Antibody Fv variants against a Kutzneria ABM domain protein

The target is an ABM domain-containing protein from Kutzneria.

Target sequence: MILTIAEIRVRPGCDEAFVAAHRDGAGRILATPGCRSARLTRSVEDPDRFLVISEWDCPLPHEEHLSGWSAVVGEYLQAPAVVEHHTQVLHHRGEI

The binder is an antibody Fv, with heavy (HC) and light (LC) variable domains, each numbered sequentially.

Starting design: VH: QVQLVQSGAEVKKPGASVKVSCKASGYNVTSSAMHWVRQAPGQGLEWMGRITFKYGKTKYAPRLQDRVTMTRDTSTSTVYMELSSLRSEDTAVYYCASEKGDDEYWGQGTTVTVSS VL: DVVMTQSPLSLPVTLGQPASISCKSSQSVLDSSGISFLNWFQQRPGQSPRRLIYQASKRAPGVPDRFSGSGSGTDFTLKISRVEAEDVGVYYCLQVGPDYELFGQGTRLEIK

Modelled complex:
Amino acid sequence: MILTIAEIRVRPGCDEAFVAAHRDGAGRILATPGCRSARLTRSVEDPDRFLVISEWDCPLPHEEHLSGWSAVVGEYLQAPAVVEHHTQVLHHRGEI
Amino acid sequence: QVQLVQSGAEVKKPGASVKVSCKASGYNVTSSAMHWVRQAPGQGLEWMGRITFKYGKTKYAPRLQDRVTMTRDTSTSTVYMELSSLRSEDTAVYYCASEKGDDEYWGQGTTVTVSS
Amino acid sequence: DVVMTQSPLSLPVTLGQPASISCKSSQSVLDSSGISFLNWFQQRPGQSPRRLIYQASKRAPGVPDRFSGSGSGTDFTLKISRVEAEDVGVYYCLQVGPDYELFGQGTRLEIK
């Protein structure tokens, strides 16, 4: 299982429009073969900075690109995404 | 009417600091970013950095990051650019530029002259 | 280190004729999304700069449709379909990266 972390910077003033458009973008990520999950997080410290965090079959069986995603959200992007891939080493969950 | 009004011309000696202001009016500054761009006499444009208005998050050009500081005052809709350890090469016109969505506005420029 | 190179540096053009300005990056500006984060600016004599193009090919609001941008990867072009007297000035490309932005050295457009 591979965890993909994409740092996204949106154009100033476009944060809410990006979030709205990403609802369709998330569907396109999830439709990609091998994708197990996708979540969008927003930085508390910088509301124009987001992470798209997704889980993939290991090894990634198909395309690693998010081609359909940019068609939906591309107009709201300020700069190139910074993408990293991680393997999960440990996962501890608190009780609540 | 949207305006970015910059502070007046400055004459400084090498080793000093300069602080240029840029006051925004005529639009909601909250979700905007302010860029600083300078232009030495007869030269091209150089991006110095930007600050977001709401939370004051900064990015600086690597060449200047040790000497430049940007701040903002939300109560006056004003951003500041401070450049320290001035050299003659820092003689330039300094522009502020606001970015919000598709909109972009520029200040009139501030001439900073560094001479002994 | 990324270097943005414009050509030509000086471009004399006859009124009403097309003009073409090149910007080349030493590293690709295309990211995995297929978007090129490359802007074009115009600076008329004695004026502040003005954005013409963003994301390589999108016109900024209020920019006439005689201005168009194209290209991807390392090679980008600004075209003016019919040069007007008000188009005199210096044109800059700007690469927008994750952490900082970088201008080309500029192209001076003149009417001959």

The site consists largely of target loops. HC faces Arg11 to Gly13 and Glu45 to Pro47, while LC covers helical Ser70 and Gly74 and the stretch from Leu77 to Val82. All structures and binding effects here are computed, and none is measured. Each variant is built on the baseline, the best design so far, and compared with it.

1. LC Y54A/E101D gives far lower predicted affinity. In the baseline, framework residue LC Tyr54 lies against target Arg11, and Glu101 in CDR-L3 only grazes target Gln78. The variant has no reliable pose, so its contacts cannot be read. Removing an aromatic ring from beside the arginine may be costly, but the two mutations are not tested separately. Neither is kept.

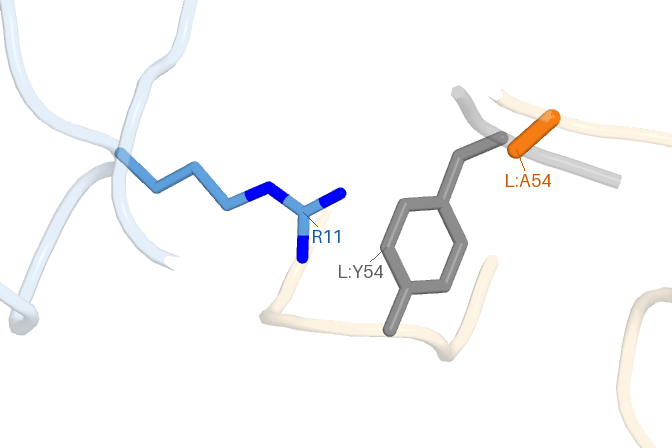
LC Y54A beside target Arg11, with the old side chain in gray, the new one in orange and target residues in blue. In every panel, a dashed line is a polar contact in that particular model; the text counts only contacts that most of the models share.

2. HC A33G with LC P98D is far inferior by the score. HC Ala33 in CDR-H1 rests on target Pro12, and LC Pro98 in CDR-L3 rests on target Val82. Glycine removes a methyl group from one nonpolar contact, aspartate brings charge to the other, and both may loosen their loops. No dependable complex is predicted, and either mutation could be responsible.

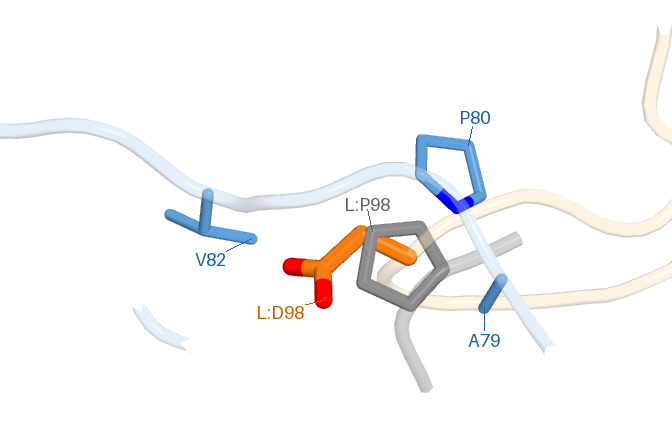
LC P98D with target Ala79, Pro80 and Val82.

3. With LC Q55N alone, predicted affinity falls sharply. Gln55 in CDR-L2 hydrogen bonds to the backbone of target Gly74 and Leu77, where a helix gives way to a loop. Asparagine keeps the amide but is one methylene shorter, and the model no longer settles on a pose. The likely lesson is that reach matters as much as the functional group when the partner is main chain.

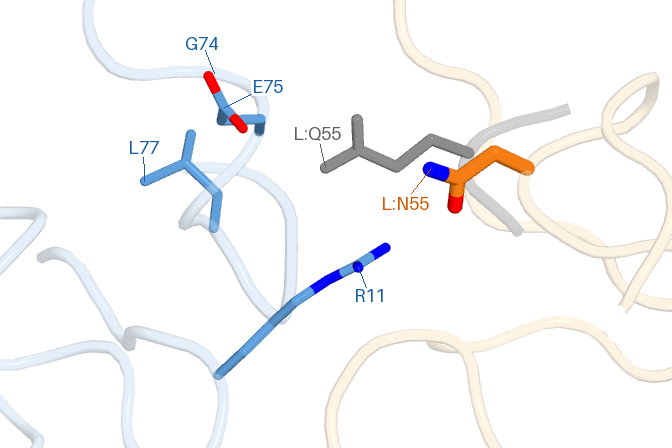
LC Q55N near target Arg11, Gly74, Glu75 and Leu77.

4. HC R50Q with LC Q55W also has much lower predicted affinity. HC Arg50 in CDR-H2 sits near target Arg9, so glutamine would remove a like-charge pairing. Tryptophan at LC 55, however, replaces the backbone-binding amide with a bulky ring, and no convincing pose emerges. Together with variant 3, this suggests a need for glutamine there, while the effect of R50Q itself stays unknown.

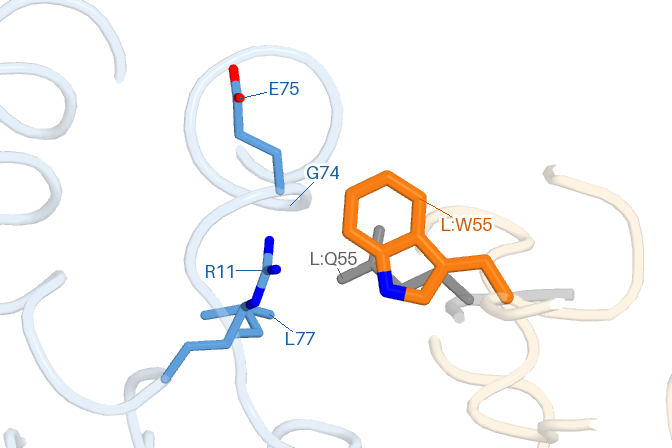
LC Q55W near target Arg11, Gly74, Glu75 and Leu77.

5. LC S33D/P98R is inferior by the score. Ser33 in CDR-L1 makes a backbone hydrogen bond with target Ser70, whereas Asp33 merely touches that residue. LC Arg98 retains the contact with target Val82 and adds a salt bridge to Glu7, but nearby LC Val96 loses target Ala79. The new ion pair apparently fails to offset the losses, though the cost cannot be assigned to either mutation. The starting design remains the baseline.

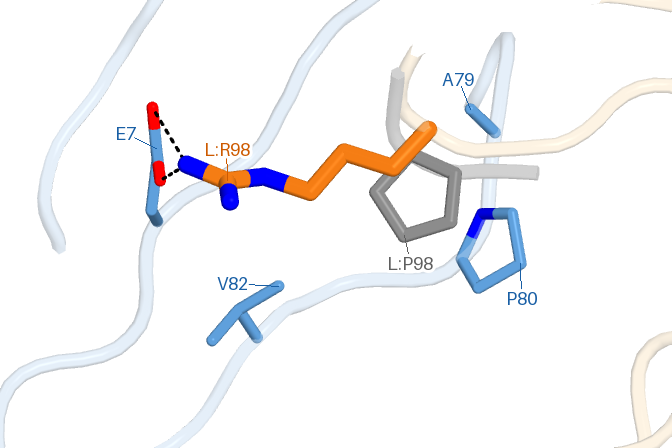
LC P98R with target Glu7, Ala79, Pro80 and Val82.

6. Predicted affinity is higher with LC G97F. Gly97 in CDR-L3 has only marginal contact with target Ala79 and Pro80, and phenylalanine is similarly peripheral, just brushing Arg9 as well. These contacts do not explain the gain. One possibility is that replacing glycine steadies the loop between the binder's Val96 and Pro98. G97F enters the baseline.

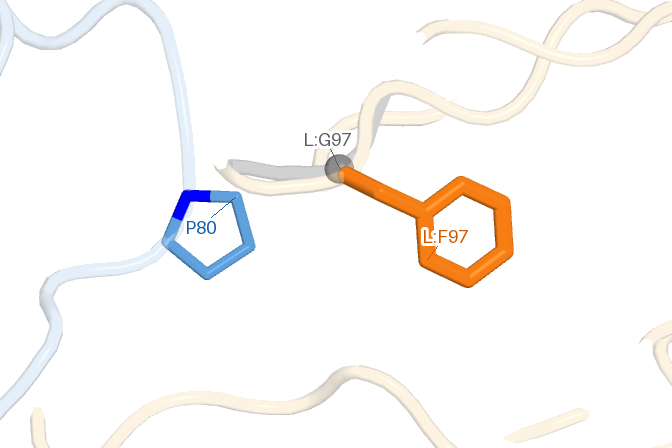
LC G97F beside target Pro80.

7. HC K57R leaves predicted affinity about the same. Lys57 in CDR-H2 lies against target Glu45 and Asp46, and arginine does likewise. Neither forms a salt bridge despite the acidic neighbors, so one long cation seems to serve as well as the other. The baseline keeps lysine.

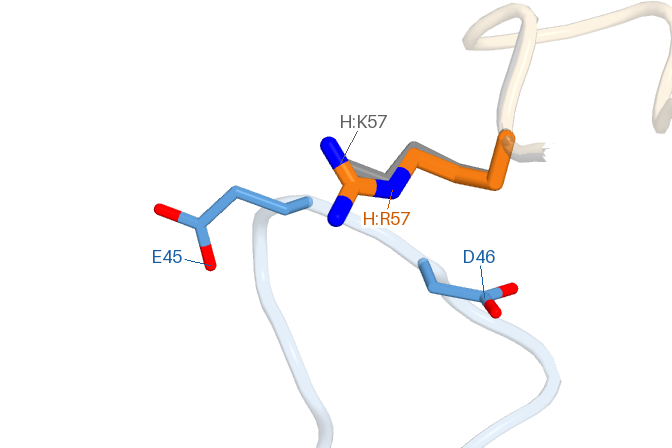
HC K57R with target Glu45 and Asp46.

8. For HC G101Y/D102R, predicted affinity is lower. In CDR-H3, Gly101 makes backbone hydrogen bonds with target Arg11 and Pro12, and Asp102 forms a salt bridge with Arg11. Tyr101 keeps the Pro12 bond and adds packing on target Cys14 and Tyr76, but loses the Arg11 bond. Arg102 pairs with target Glu75 instead, which also gains a hydrogen bond from LC Tyr54 and a salt bridge from LC Lys58.

Meanwhile, LC Gln55 loses its bond to target Leu77. Like-charge proximity disappears between LC Arg51 and target Arg11 but appears between HC Lys59 and target Arg9. The new contacts may come at the expense of better-placed backbone bonds, and the pair is dropped.

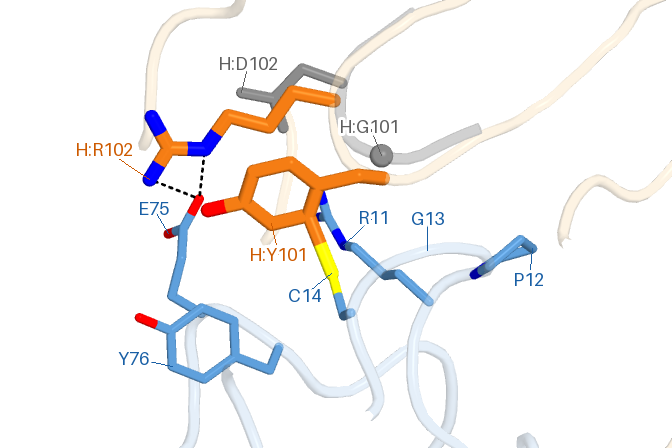
HC G101Y/D102R with target Arg11 to Cys14, Glu75 and Tyr76.

9. LC S33T is superior by the score. Threonine preserves serine's backbone hydrogen bond with target Ser70 and adds packing against Leu77, while LC Ile35 gains contact with Ser70. The extra methyl group plausibly fills a small nonpolar space without displacing CDR-L1. The baseline now carries LC G97F/S33T.

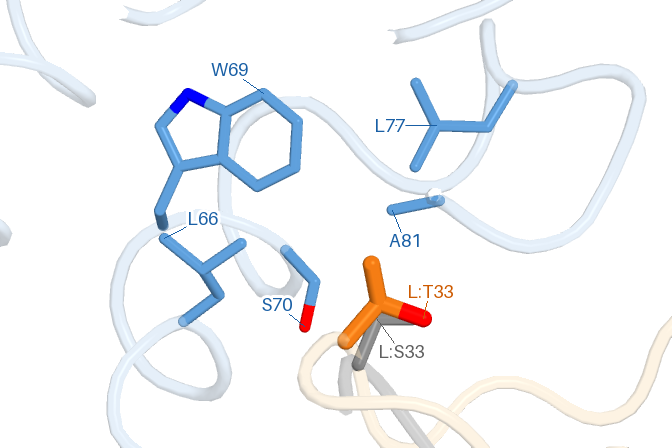
LC S33T among target Leu66, Trp69, Ser70, Leu77 and Ala81.

10. HC E99L brings a large drop in predicted affinity. Glu99 in CDR-H3 lies against target Pro12 and hydrogen bonds to Gln78, linking two separate target loops. Leucine cannot make that bond and hardly reaches Pro12. HC Ala33 also loses Pro12, and LC Ile35 loses Ser70. The spread of these losses suggests that the glutamate helps seat both chains, and it stays.

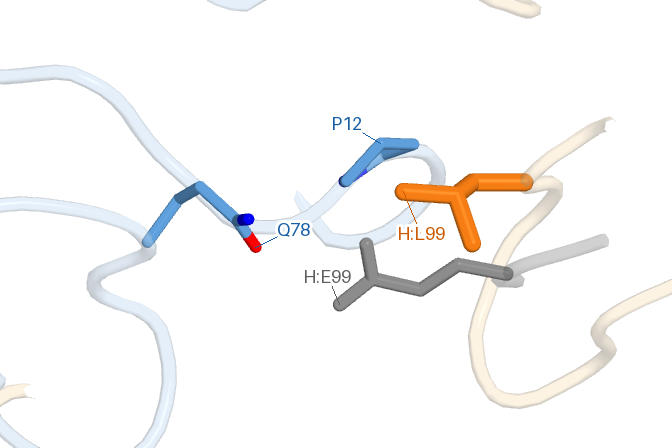
HC E99L with target Pro12 and Gln78.

11. Predicted affinity is lower for LC T33H. Histidine touches target Leu66 and Ser70 but gives up threonine's backbone hydrogen bond and its Leu77 packing. Within CDR-L1, Asp31 loses both its contact with target Pro80 and its bond to the Ala81 backbone, and Ser32 loses target Leu66. The ring probably shifts the loop, so this position seems to suit a small residue. Thr33 is retained.

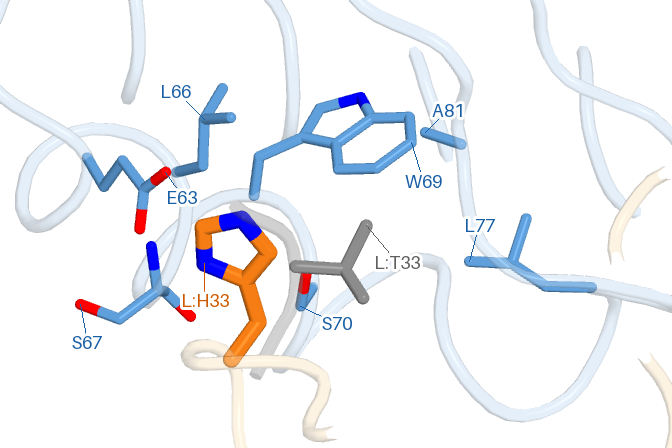
LC T33H with target Leu66, Ser70, Leu77, Ala81 and their neighbors.

12. HC K57N is level with the baseline by the score. Asparagine stays against target Asp46 and exchanges lysine's packing on Glu45 for a hydrogen bond to its backbone. The bond may simply balance what is lost, or this position may contribute little. The mutation is not adopted.

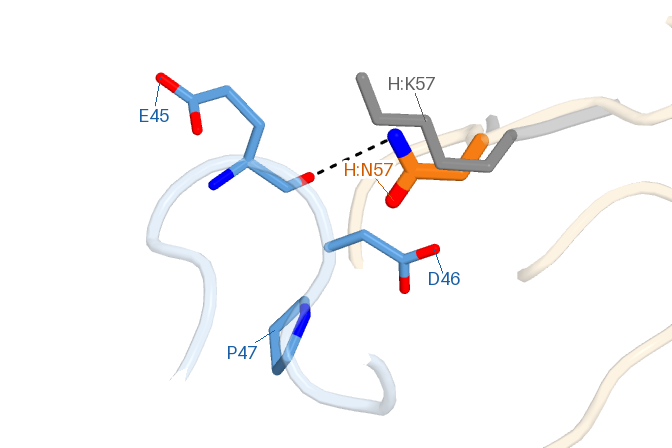
HC K57N with target Glu45, Asp46 and Pro47.

13. HC K57I likewise leaves predicted affinity essentially unchanged. Isoleucine keeps only the contact with target Asp46 and offers neither charge nor a side-chain hydrogen bond. With basic, amide and aliphatic residues all comparable, HC 57 appears to be a tolerant position. Lysine remains.

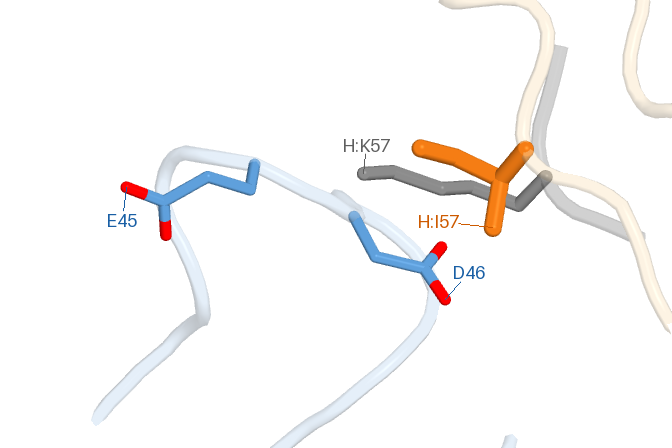
HC K57I with target Glu45 and Asp46.

14. HC T52K/G101R has higher predicted affinity. Thr52 in CDR-H2 has no persistent target contact, but lysine reaches the acidic loop and forms salt bridges with target Asp46 and Asp48. HC Arg101 preserves both of glycine's backbone bonds, to target Arg11 and Pro12, and adds packing on Gly13 and Cys14. LC Ile35 loses its contact with target Ser70.

Unlike the tyrosine in variant 8, arginine adds surface with both bonds intact, although each is tested with a different second mutation. The gain could come from Lys52, Arg101 or both, and both join the baseline.

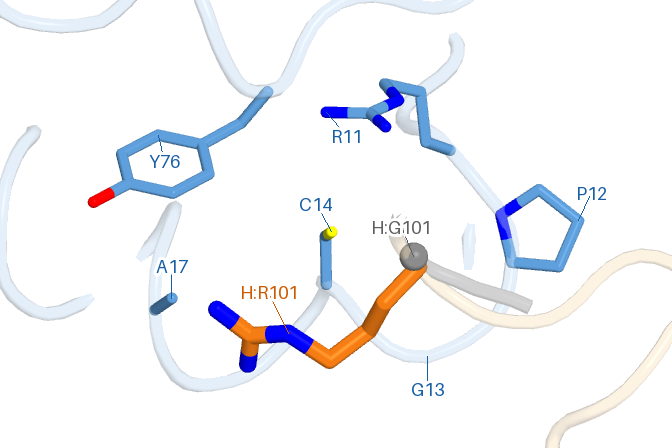
HC G101R with target Arg11 to Cys14, Ala17 and Tyr76.

15. With HC D102L, predicted affinity holds roughly steady. Leucine replaces the salt bridge to target Arg11 with packing on the same residue. HC Arg101 loses its Arg11 bond, and HC Lys52 and Lys57 lose packing on target Asp48 and Asp46, respectively, while LC Ser32 gains a backbone bond to target Ser67. The Asp102 salt bridge thus looks replaceable, which cautions against blaming variant 8 on its loss alone. Asp102 is kept.

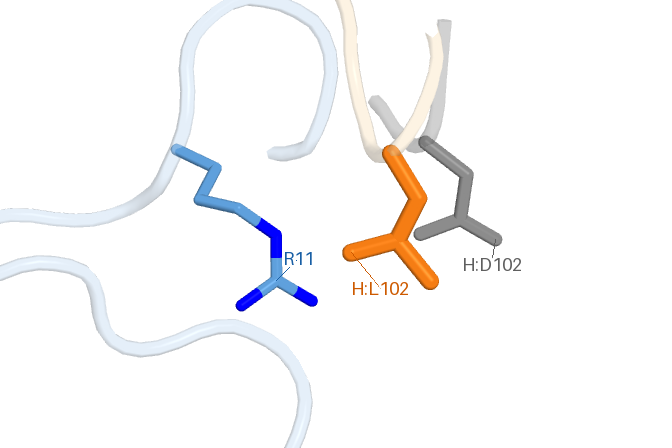
HC D102L beside target Arg11.

The best design is variant 14, carrying HC T52K/G101R and LC S33T/G97F. Its predicted affinity is far higher than that of the start, and its interface is modelled with moderate confidence.

Final design: VH: QVQLVQSGAEVKKPGASVKVSCKASGYNVTSSAMHWVRQAPGQGLEWMGRIKFKYGKTKYAPRLQDRVTMTRDTSTSTVYMELSSLRSEDTAVYYCASEKRDDEYWGQGTTVTVSS VL: DVVMTQSPLSLPVTLGQPASISCKSSQSVLDSTGISFLNWFQQRPGQSPRRLIYQASKRAPGVPDRFSGSGSGTDFTLKISRVEAEDVGVYYCLQVFPDYELFGQGTRLEIK

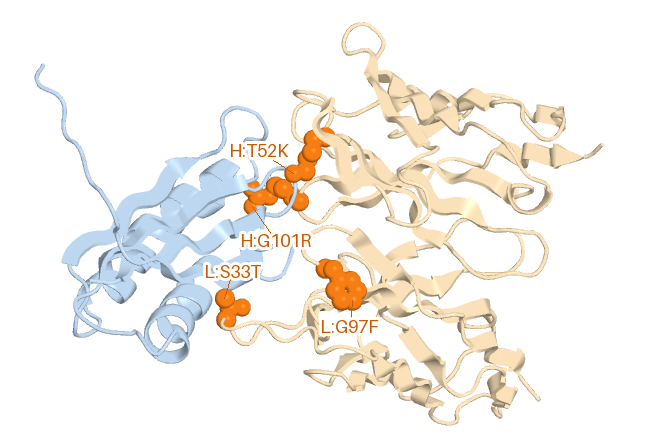
The whole final complex, with the target in pale blue, the binder in pale orange and side chains that differ from the start as orange spheres.

The predictions favor a binder that engages the target's backbone with side chains of the right length. The clearest needs are glutamine at LC 55, for target Gly74 and Leu77, and glutamate at HC 99, for Pro12 and Gln78. LC 33 does best with a small hydroxyl-bearing residue, threonine over serine, beside target Ser70. Around these, LC Asp31, Phe37, Val96 and Pro98 cover target Leu77 to Val82, and HC Ser31 and Ala33 hold Gly13 and Pro12, though none is tested alone.

The models also favor HC Lys52, facing target Asp46 and Asp48, together with HC Arg101 along the Arg11 to Cys14 loop. They prefer phenylalanine to glycine at LC 97 for reasons the contacts leave open. HC 57 accepts varied chemistry, and HC 102 accepts aspartate or leucine.

The predictions argue against shortening LC Gln55, making HC 99 hydrophobic or putting a ring at LC 33. Charge at LC 98 and trimming of LC Tyr54 or HC Ala33 merit caution, on evidence from paired mutations only. New salt bridges look useful here only when the existing backbone hydrogen bonds survive.